Client: The target is a Mor transcription activator domain-containing protein from Neisseria.

Target sequence: MKLPKLTPENLPTVRPYLPDTFLQLETVAGTQTALLLVSEHGGEQFPVAKGATVQGRRRNARITALVGEAAALRLAAYGQQRNIAIPACRKARKVLRNREIRAAYDMAEGSGMTAAALARRYGLNQRAIFNILKRNE

Starting binder: HMTDPELAKYLLGKIQELMADPKLSYEEIKAIGEALIERAKSLPVEPANFLIGLIEDHIEAAKKKANQ

Folding the sequences together gives this model.
Amino acid sequence: MKLPKLTPENLPTVRPYLPDTFLQLETVAGTQTALLLVSEHGGEQFPVAKGATVQGRRRNARITALVGEAAALRLAAYGQQRNIAIPACRKARKVLRNREIRAAYDMAEGSGMTAAALARRYGLNQRAIFNILKRNE
Amino acid sequence: HMTDPELAKYLLGKIQELMADPKLSYEEIKAIGEALIERAKSLPVEPANFLIGLIEDHIEAAKKKANQ
Repeated sequence: MKLPKLTPENLPTVRPYLPDTFLQLETVAGTQTALLLVSEHGGEQFPVAKGATVQGRRRNARITALVGEAAALRLAAYGQQRNIAIPACRKARKVLRNREIRAAYDMAEGSGMTAAALARRYGLNQRAIFNILKRNE
Repeated sequence: HMTDPELAKYLLGKIQELMADPKLSYEEIKAIGEALIERAKSLPVEPANFLIGLIEDHIEAAKKKANQ
């Protein structure tokens, strides 16, 4: 089951759960670029070329097309060893999923949307659903 | 005028009716589902995402059944 994506709208609500590597990318390249990288390449080692030479920019054509030249140059400077690790941000995204499960359980009270149904839908067991319902995230 | 919790419960009931009706064609499921999605978008993000996910999964299942 895919976890919810991080978006500009939900990001402030899950900042305590973000890994330091996300915060570093955000500082280097801006929030929009960090979110785009997580969405497209979360959990990957993403190659960047060093420097701003013509050859470096040619090697970065793909990331430049994705994030723009200014962000690509900042990422290339940051990635001194040609690769940057893009976080999957699974902890933060699990918090978003758990909030969705709680909202579904609350709206379905008395209408047949059970912990068992939520377990089947989200690929969890019922114990995990009840543990999620007890958390305050 | 419905509150957000009232609207969410109403839409969940309509989605459950949509999912339970064996007589609907794929085209009917898609049309009804898309209208319900538009209504769900006015809710807070968590209930909206849950309801939209239910509808989209049902539309996709109906599409697969219609293609086979």

Consultant: Every structure and change in binding discussed here is a computer prediction, not a measurement.

Client: The first design makes Y10F in the binder's helix 1 and S42G in helix 2. Neither original residue has a steady contact with the target. What happens?

Consultant: The pair is predicted to be neutral, so the starting binder remains the baseline. F10 and G42 also stay off the target, which probably explains why losing their hydroxyl groups matters so little.

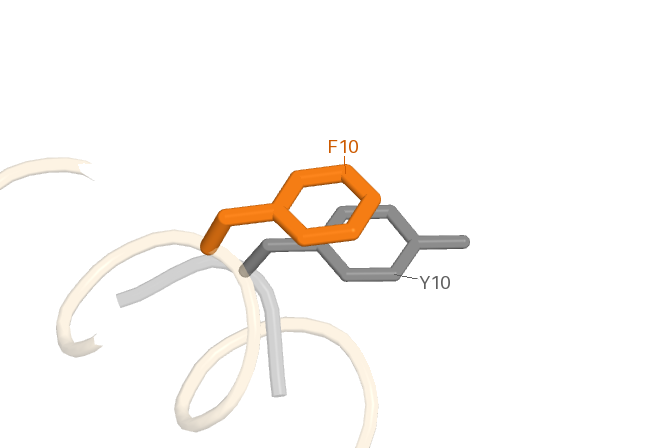
Y10F, with no target residue near enough to draw; close-ups show old side chains in gray, new ones in orange and target residues in blue. Throughout, dashed lines are the polar contacts of just the one model drawn; only those that persist from model to model count as bonds in the text.

Client: What about P5K in helix 1 with A62Q in helix 3? Neither P5 nor A62 consistently touches the target.

Consultant: Predicted affinity is higher, and this becomes the baseline. Binder K5 grazes target D106 and E109, while Q62 finds no partner. A positive charge near those acids may help, as may removing a proline from a helix, but the two mutations' effects can't be separated.

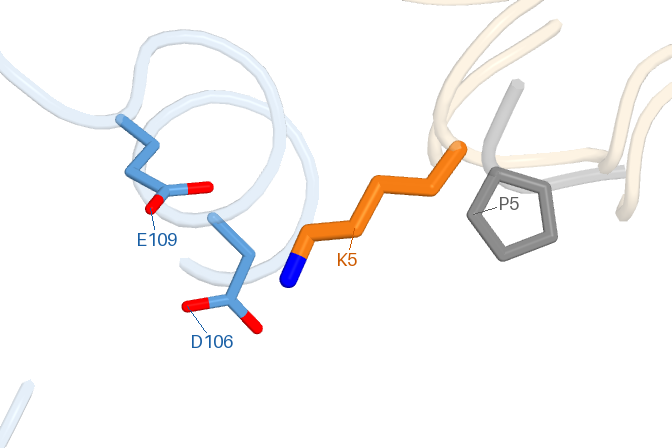
P5K beside target D106 and E109.

Client: Next come Q16F in helix 1 and P47V in helix 3. Q16 has no lasting contact, and P47 rests against target A103.

Consultant: Together they are predicted to improve binding, and both are kept. F16 lies against target M113 and A117, and V47 reaches target M107 as well as A103. Binder D4 and K5 also gain contact with M107, although binder L12 leaves it and binder F50 loses its packing and backbone hydrogen bond with target E100. Added nonpolar contact from either mutation, or both, plausibly outweighs those losses.

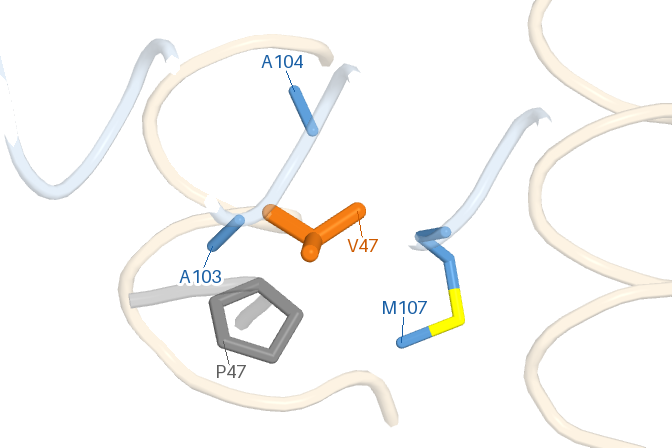
P47V with target A103, A104 and M107.

Client: How do N49K and L54E fare in helix 3? In the baseline, N49 hydrogen-bonds to target E100, and L54 sits against target A117 and R121.

Consultant: Predicted affinity is far lower, so neither is kept. The binder can't be placed reliably, leaving its new contacts unknown. The charges look complementary on paper, but giving up a hydrogen bond and putting a carboxylate where leucine packs may cost more than that attraction returns.

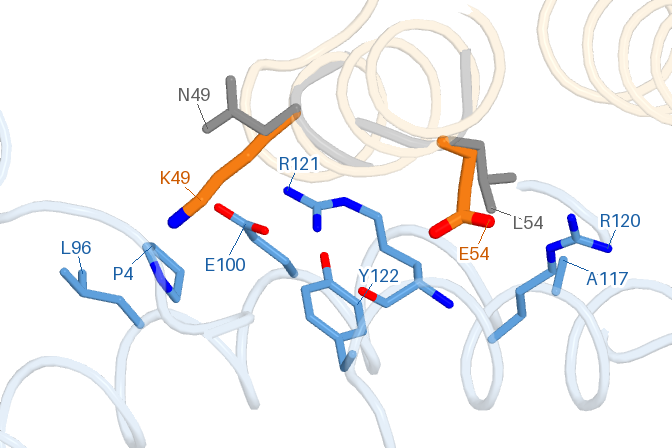
L54E and N49K laid onto the baseline's pose, near target E100, A117, R120 and R121.

Client: And L12F alone? That helix 1 leucine leans on target T114.

Consultant: It is predicted to be deleterious, and leucine stays. The ring meets target M113 and A117 instead, and binder K9 loses contact with target A108. The bulkier side chain probably shifts how helix 1 sits.

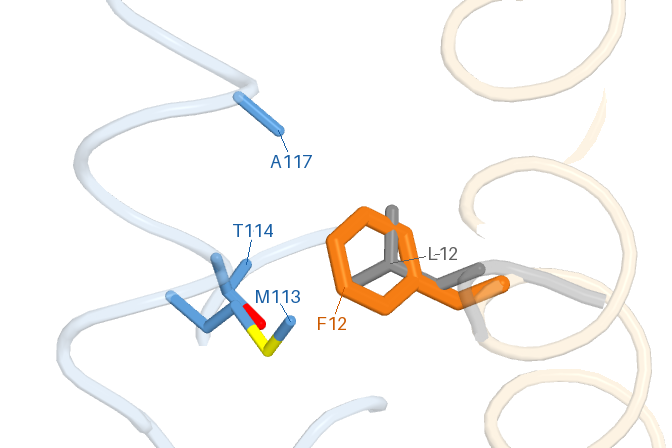
L12F among target M113, T114 and A117.

Client: Suppose L12Y is paired with F50T. L12 touches target T114, while F50, in helix 3, nestles among target A104, A117, L118, R121 and Y122.

Consultant: That is predicted to impair binding greatly, and the baseline stands. Y12 touches target G112 and M113 and hydrogen-bonds to the G112 backbone. T50 keeps target A104 and hydrogen-bonds to Y122, but no longer reaches the rest of the pocket. The new hydrogen bonds seem a poor exchange for the ring's packing, though Y12 may share the blame.

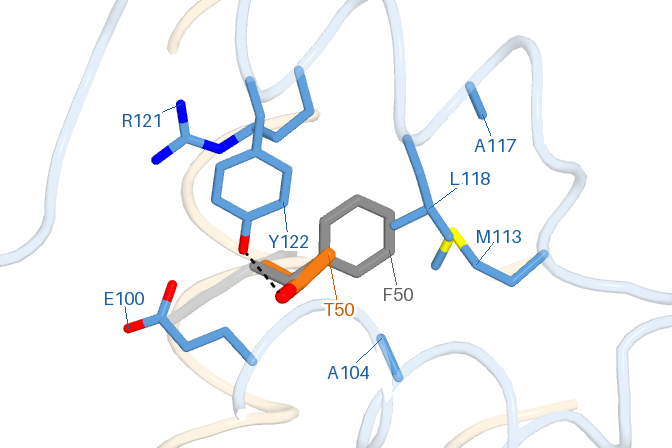
F50T with target A104, A117, L118, R121 and Y122.

Client: What do K5T and G53Y do? Binder K5 lies against target M107, and G53, in helix 3, just brushes target R121.

Consultant: They are predicted to be strongly deleterious and are dropped. No dependable arrangement of the complex emerges. Tyrosine may not fit where glycine lets the helix approach the target, and threonine gives up lysine's reach and charge, but either explanation is conjecture.

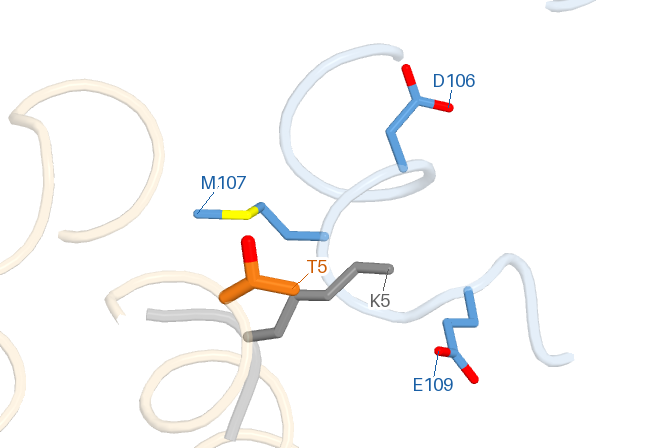
K5T near target D106, M107 and E109.

Client: Then there is F50V with L54Q. F50 occupies the pocket around target L118 and Y122, and L54 touches target A117 and R121.

Consultant: Predicted affinity is much lower, so both original residues remain. V50 touches target E100, A104 and M113, and Q54 only skims M113 and R121. Binder G53 gains a backbone hydrogen bond with target R121, but binder K9, L12 and F16 each lose a contact. A smaller side chain at 50 and a polar one at 54 appear to unsettle both helices' packing.

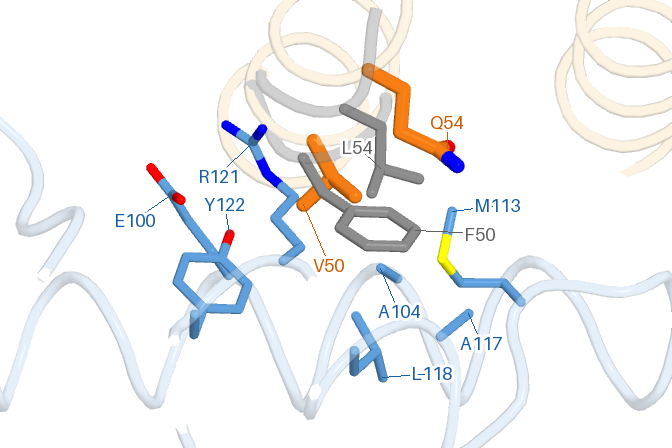
F50V and L54Q with target E100, A104, M113, L118 and R121.

Client: How about F16M? The binder's F16 currently covers target M113 and A117.

Consultant: This mutation is predicted to be beneficial and joins the baseline. M16 keeps only target M113, and binder K9 loses its contact with target E109, so the contacts don't explain the gain. Flexible methionine may simply fit this edge more comfortably than a rigid ring.

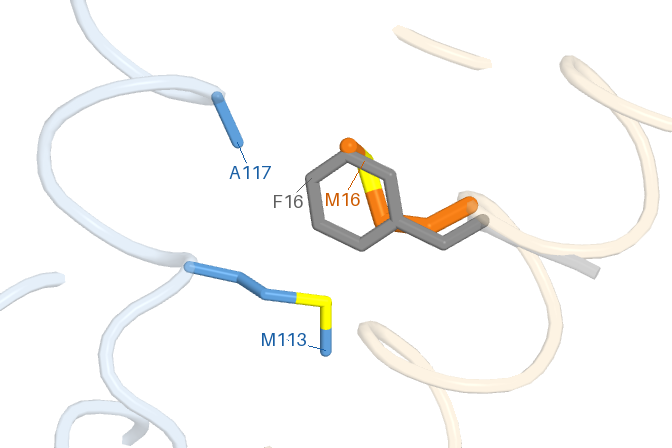
F16M beside target M113 and A117.

Client: The binder's A8, in helix 1, sits against target M107 and A108. What does A8F bring?

Consultant: Predicted affinity is about the same, and alanine is retained. F8 keeps both contacts and adds target A104. Binder K5 forms a salt bridge with target E109, which binder K9 also touches. The ring is evidently accommodated, but more contacts need not mean a better prediction.

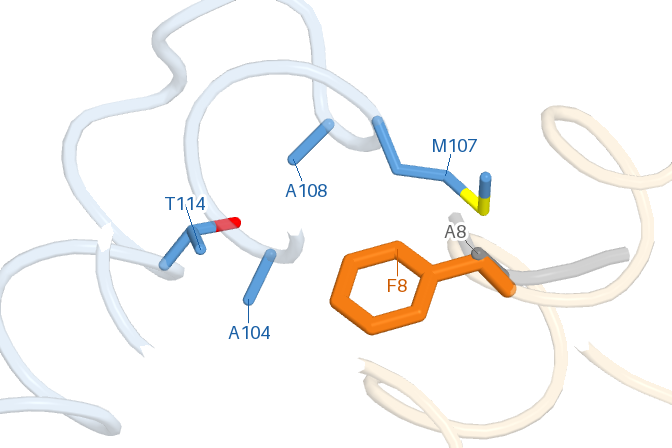
A8F with target A104, M107, A108 and T114.

Client: Now take K9R with G53E. Binder K9 rests on target A108, and G53 lightly touches target R121.

Consultant: The combination is predicted to impair binding severely and is set aside. There is no trustworthy pose to inspect. Both designs that put a side chain at 53 fare badly, which suggests a shortage of room, though each also carries another mutation.

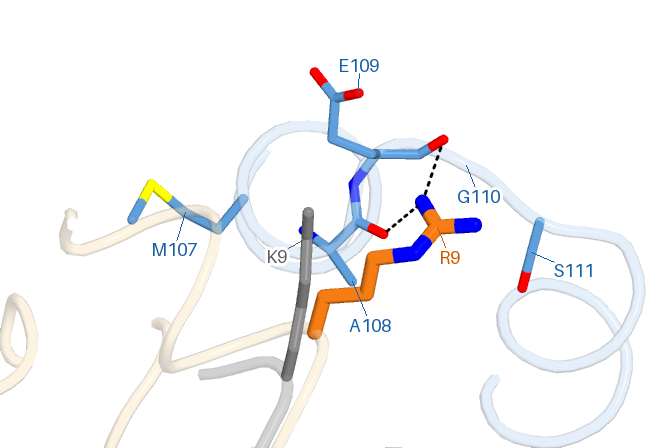
K9R near target M107, A108 and E109.

Client: What does L12F do with M16 in the baseline? L12 still contacts target T114.

Consultant: Here predicted affinity is far lower, and L12 stays. F12 again moves to target M113 and A117, and binder K9 again loses target A108. This time binder M16 also loses M113, so competition for that methionine may explain the larger penalty.

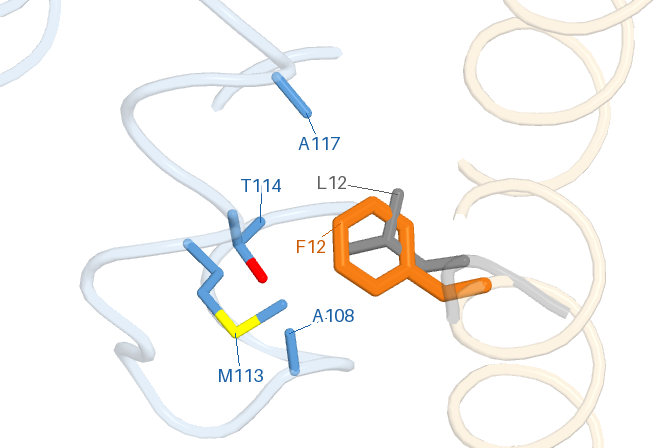
L12F with target A108, M113, T114 and A117.

Client: And A8V with F50I? A8 touches target M107 and A108, and F50 fills its pocket between target A104 and Y122.

Consultant: This design is predicted to be highly deleterious, so the baseline is unchanged. Its placement is too uncertain to give contacts. Since position 8 tolerates phenylalanine, losing the ring at 50 is the likelier cause, although branched valine could also disturb helix 1.

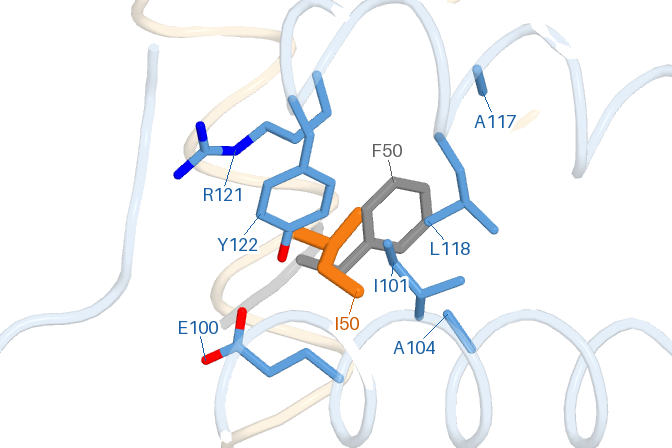
F50I amid target A104, A117, L118, R121 and Y122.

Client: Another design combines G13M in helix 1 with N49R. G13 grazes target M113, and N49 hydrogen-bonds to target E100.

Consultant: Predicted affinity is lower, and neither carries forward. R49 forms a salt bridge with target E100, M13 has no steady partner, and binder K9 regains target E109. The contacts don't clearly account for the decline. An exposed salt bridge from a long, mobile side chain may be worth less than asparagine's compact hydrogen bond.

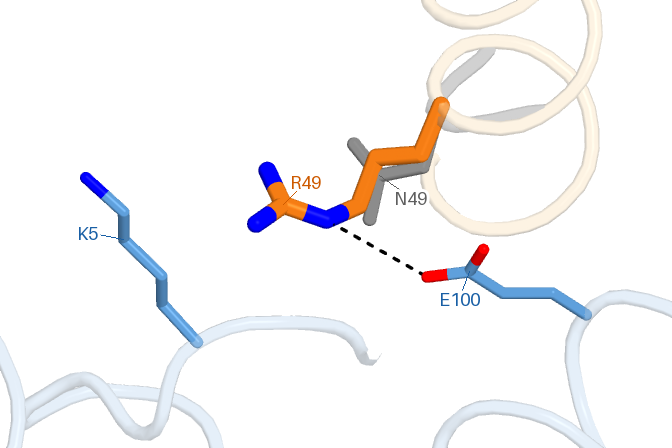
N49R with the target's K5 and E100.

Client: What about F50Y by itself? It adds a hydroxyl to the ring that touches target A104, A117, L118, R121 and Y122.

Consultant: That mutation alone is predicted to impair binding greatly, so phenylalanine stays. The complex has no reliable geometry. The pocket probably lacks either the room or a suitable hydrogen-bonding partner for a hydroxyl at the ring's tip.

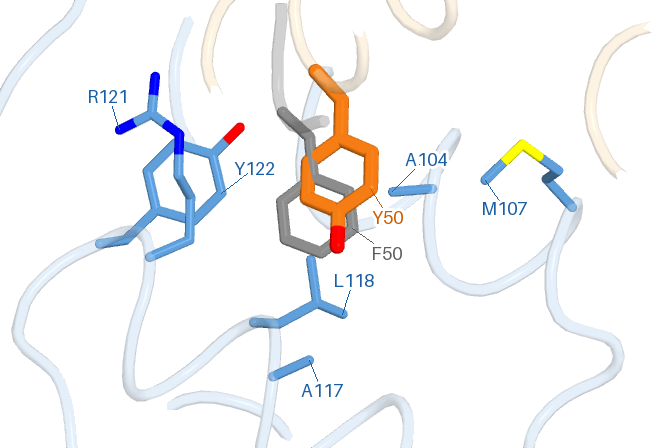
F50Y surrounded by target A104, M107, A117, L118, R121 and Y122.

Client: How do E46W and N49Y fare? Both original residues lie in helix 3 against target E100, with N49 supplying the hydrogen bond.

Consultant: Predicted affinity is much lower, and both are discarded. The binder's position can't be settled with confidence. Two large aromatics may crowd this polar edge, but their separate effects are unknown.

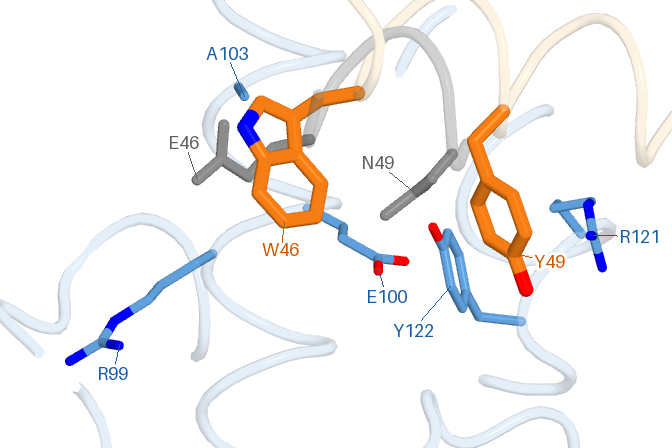
E46W and N49Y near target R99, E100, A103, R121 and Y122.

Client: Which design comes out best overall?

Consultant: The one carrying P5K, Q16M, P47V and A62Q relative to the start. Its predicted affinity is far higher than the starting binder's, and its interface is modelled with confidence.

Its sequence is: HMTDKELAKYLLGKIMELMADPKLSYEEIKAIGEALIERAKSLPVEVANFLIGLIEDHIEAQKKKANQ

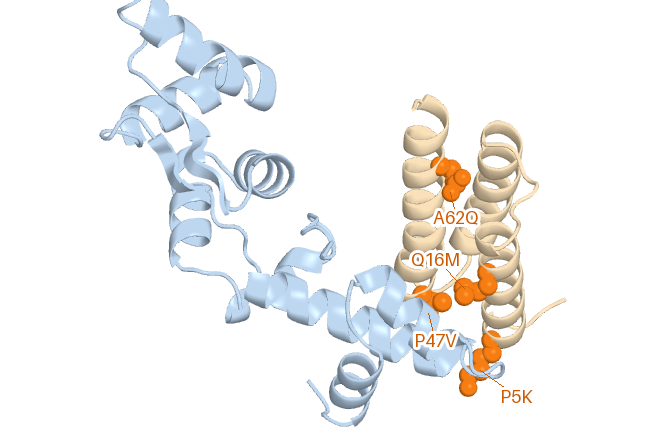
The final complex, with the target in pale blue, the binder in pale orange and side chains that differ from the start as orange spheres.

Client: So what does this target want from a binder?

Consultant: The predictions favor a largely nonpolar face built from helices 1 and 3, centered on phenylalanine at binder position 50, against target A104, A117, L118, R121 and Y122. Around target M107 and A108, the best design packs D4, K5, A8, K9, P44 and V47, and position 8 accepts alanine or phenylalanine. Further along helix 1, the predictions prefer leucine at 12, on target T114, and methionine at 16, on target M113, to phenylalanine at either position.

At the rim, the favored design has binder E46 and a hydrogen-bonding N49 against target E100, and binder M19 against target R120. Target R121 receives both packing from binder L54 and a salt bridge from binder D57.

The clearest things to avoid are replacing F50, even with tyrosine, and putting a ring at 12. Paired mutations also argue, less certainly, against polar residues at 54, long or bulky ones at 46 and 49, and large replacements for glycine at 53. Throughout, predicted affinity seems to follow good fit more closely than added contacts.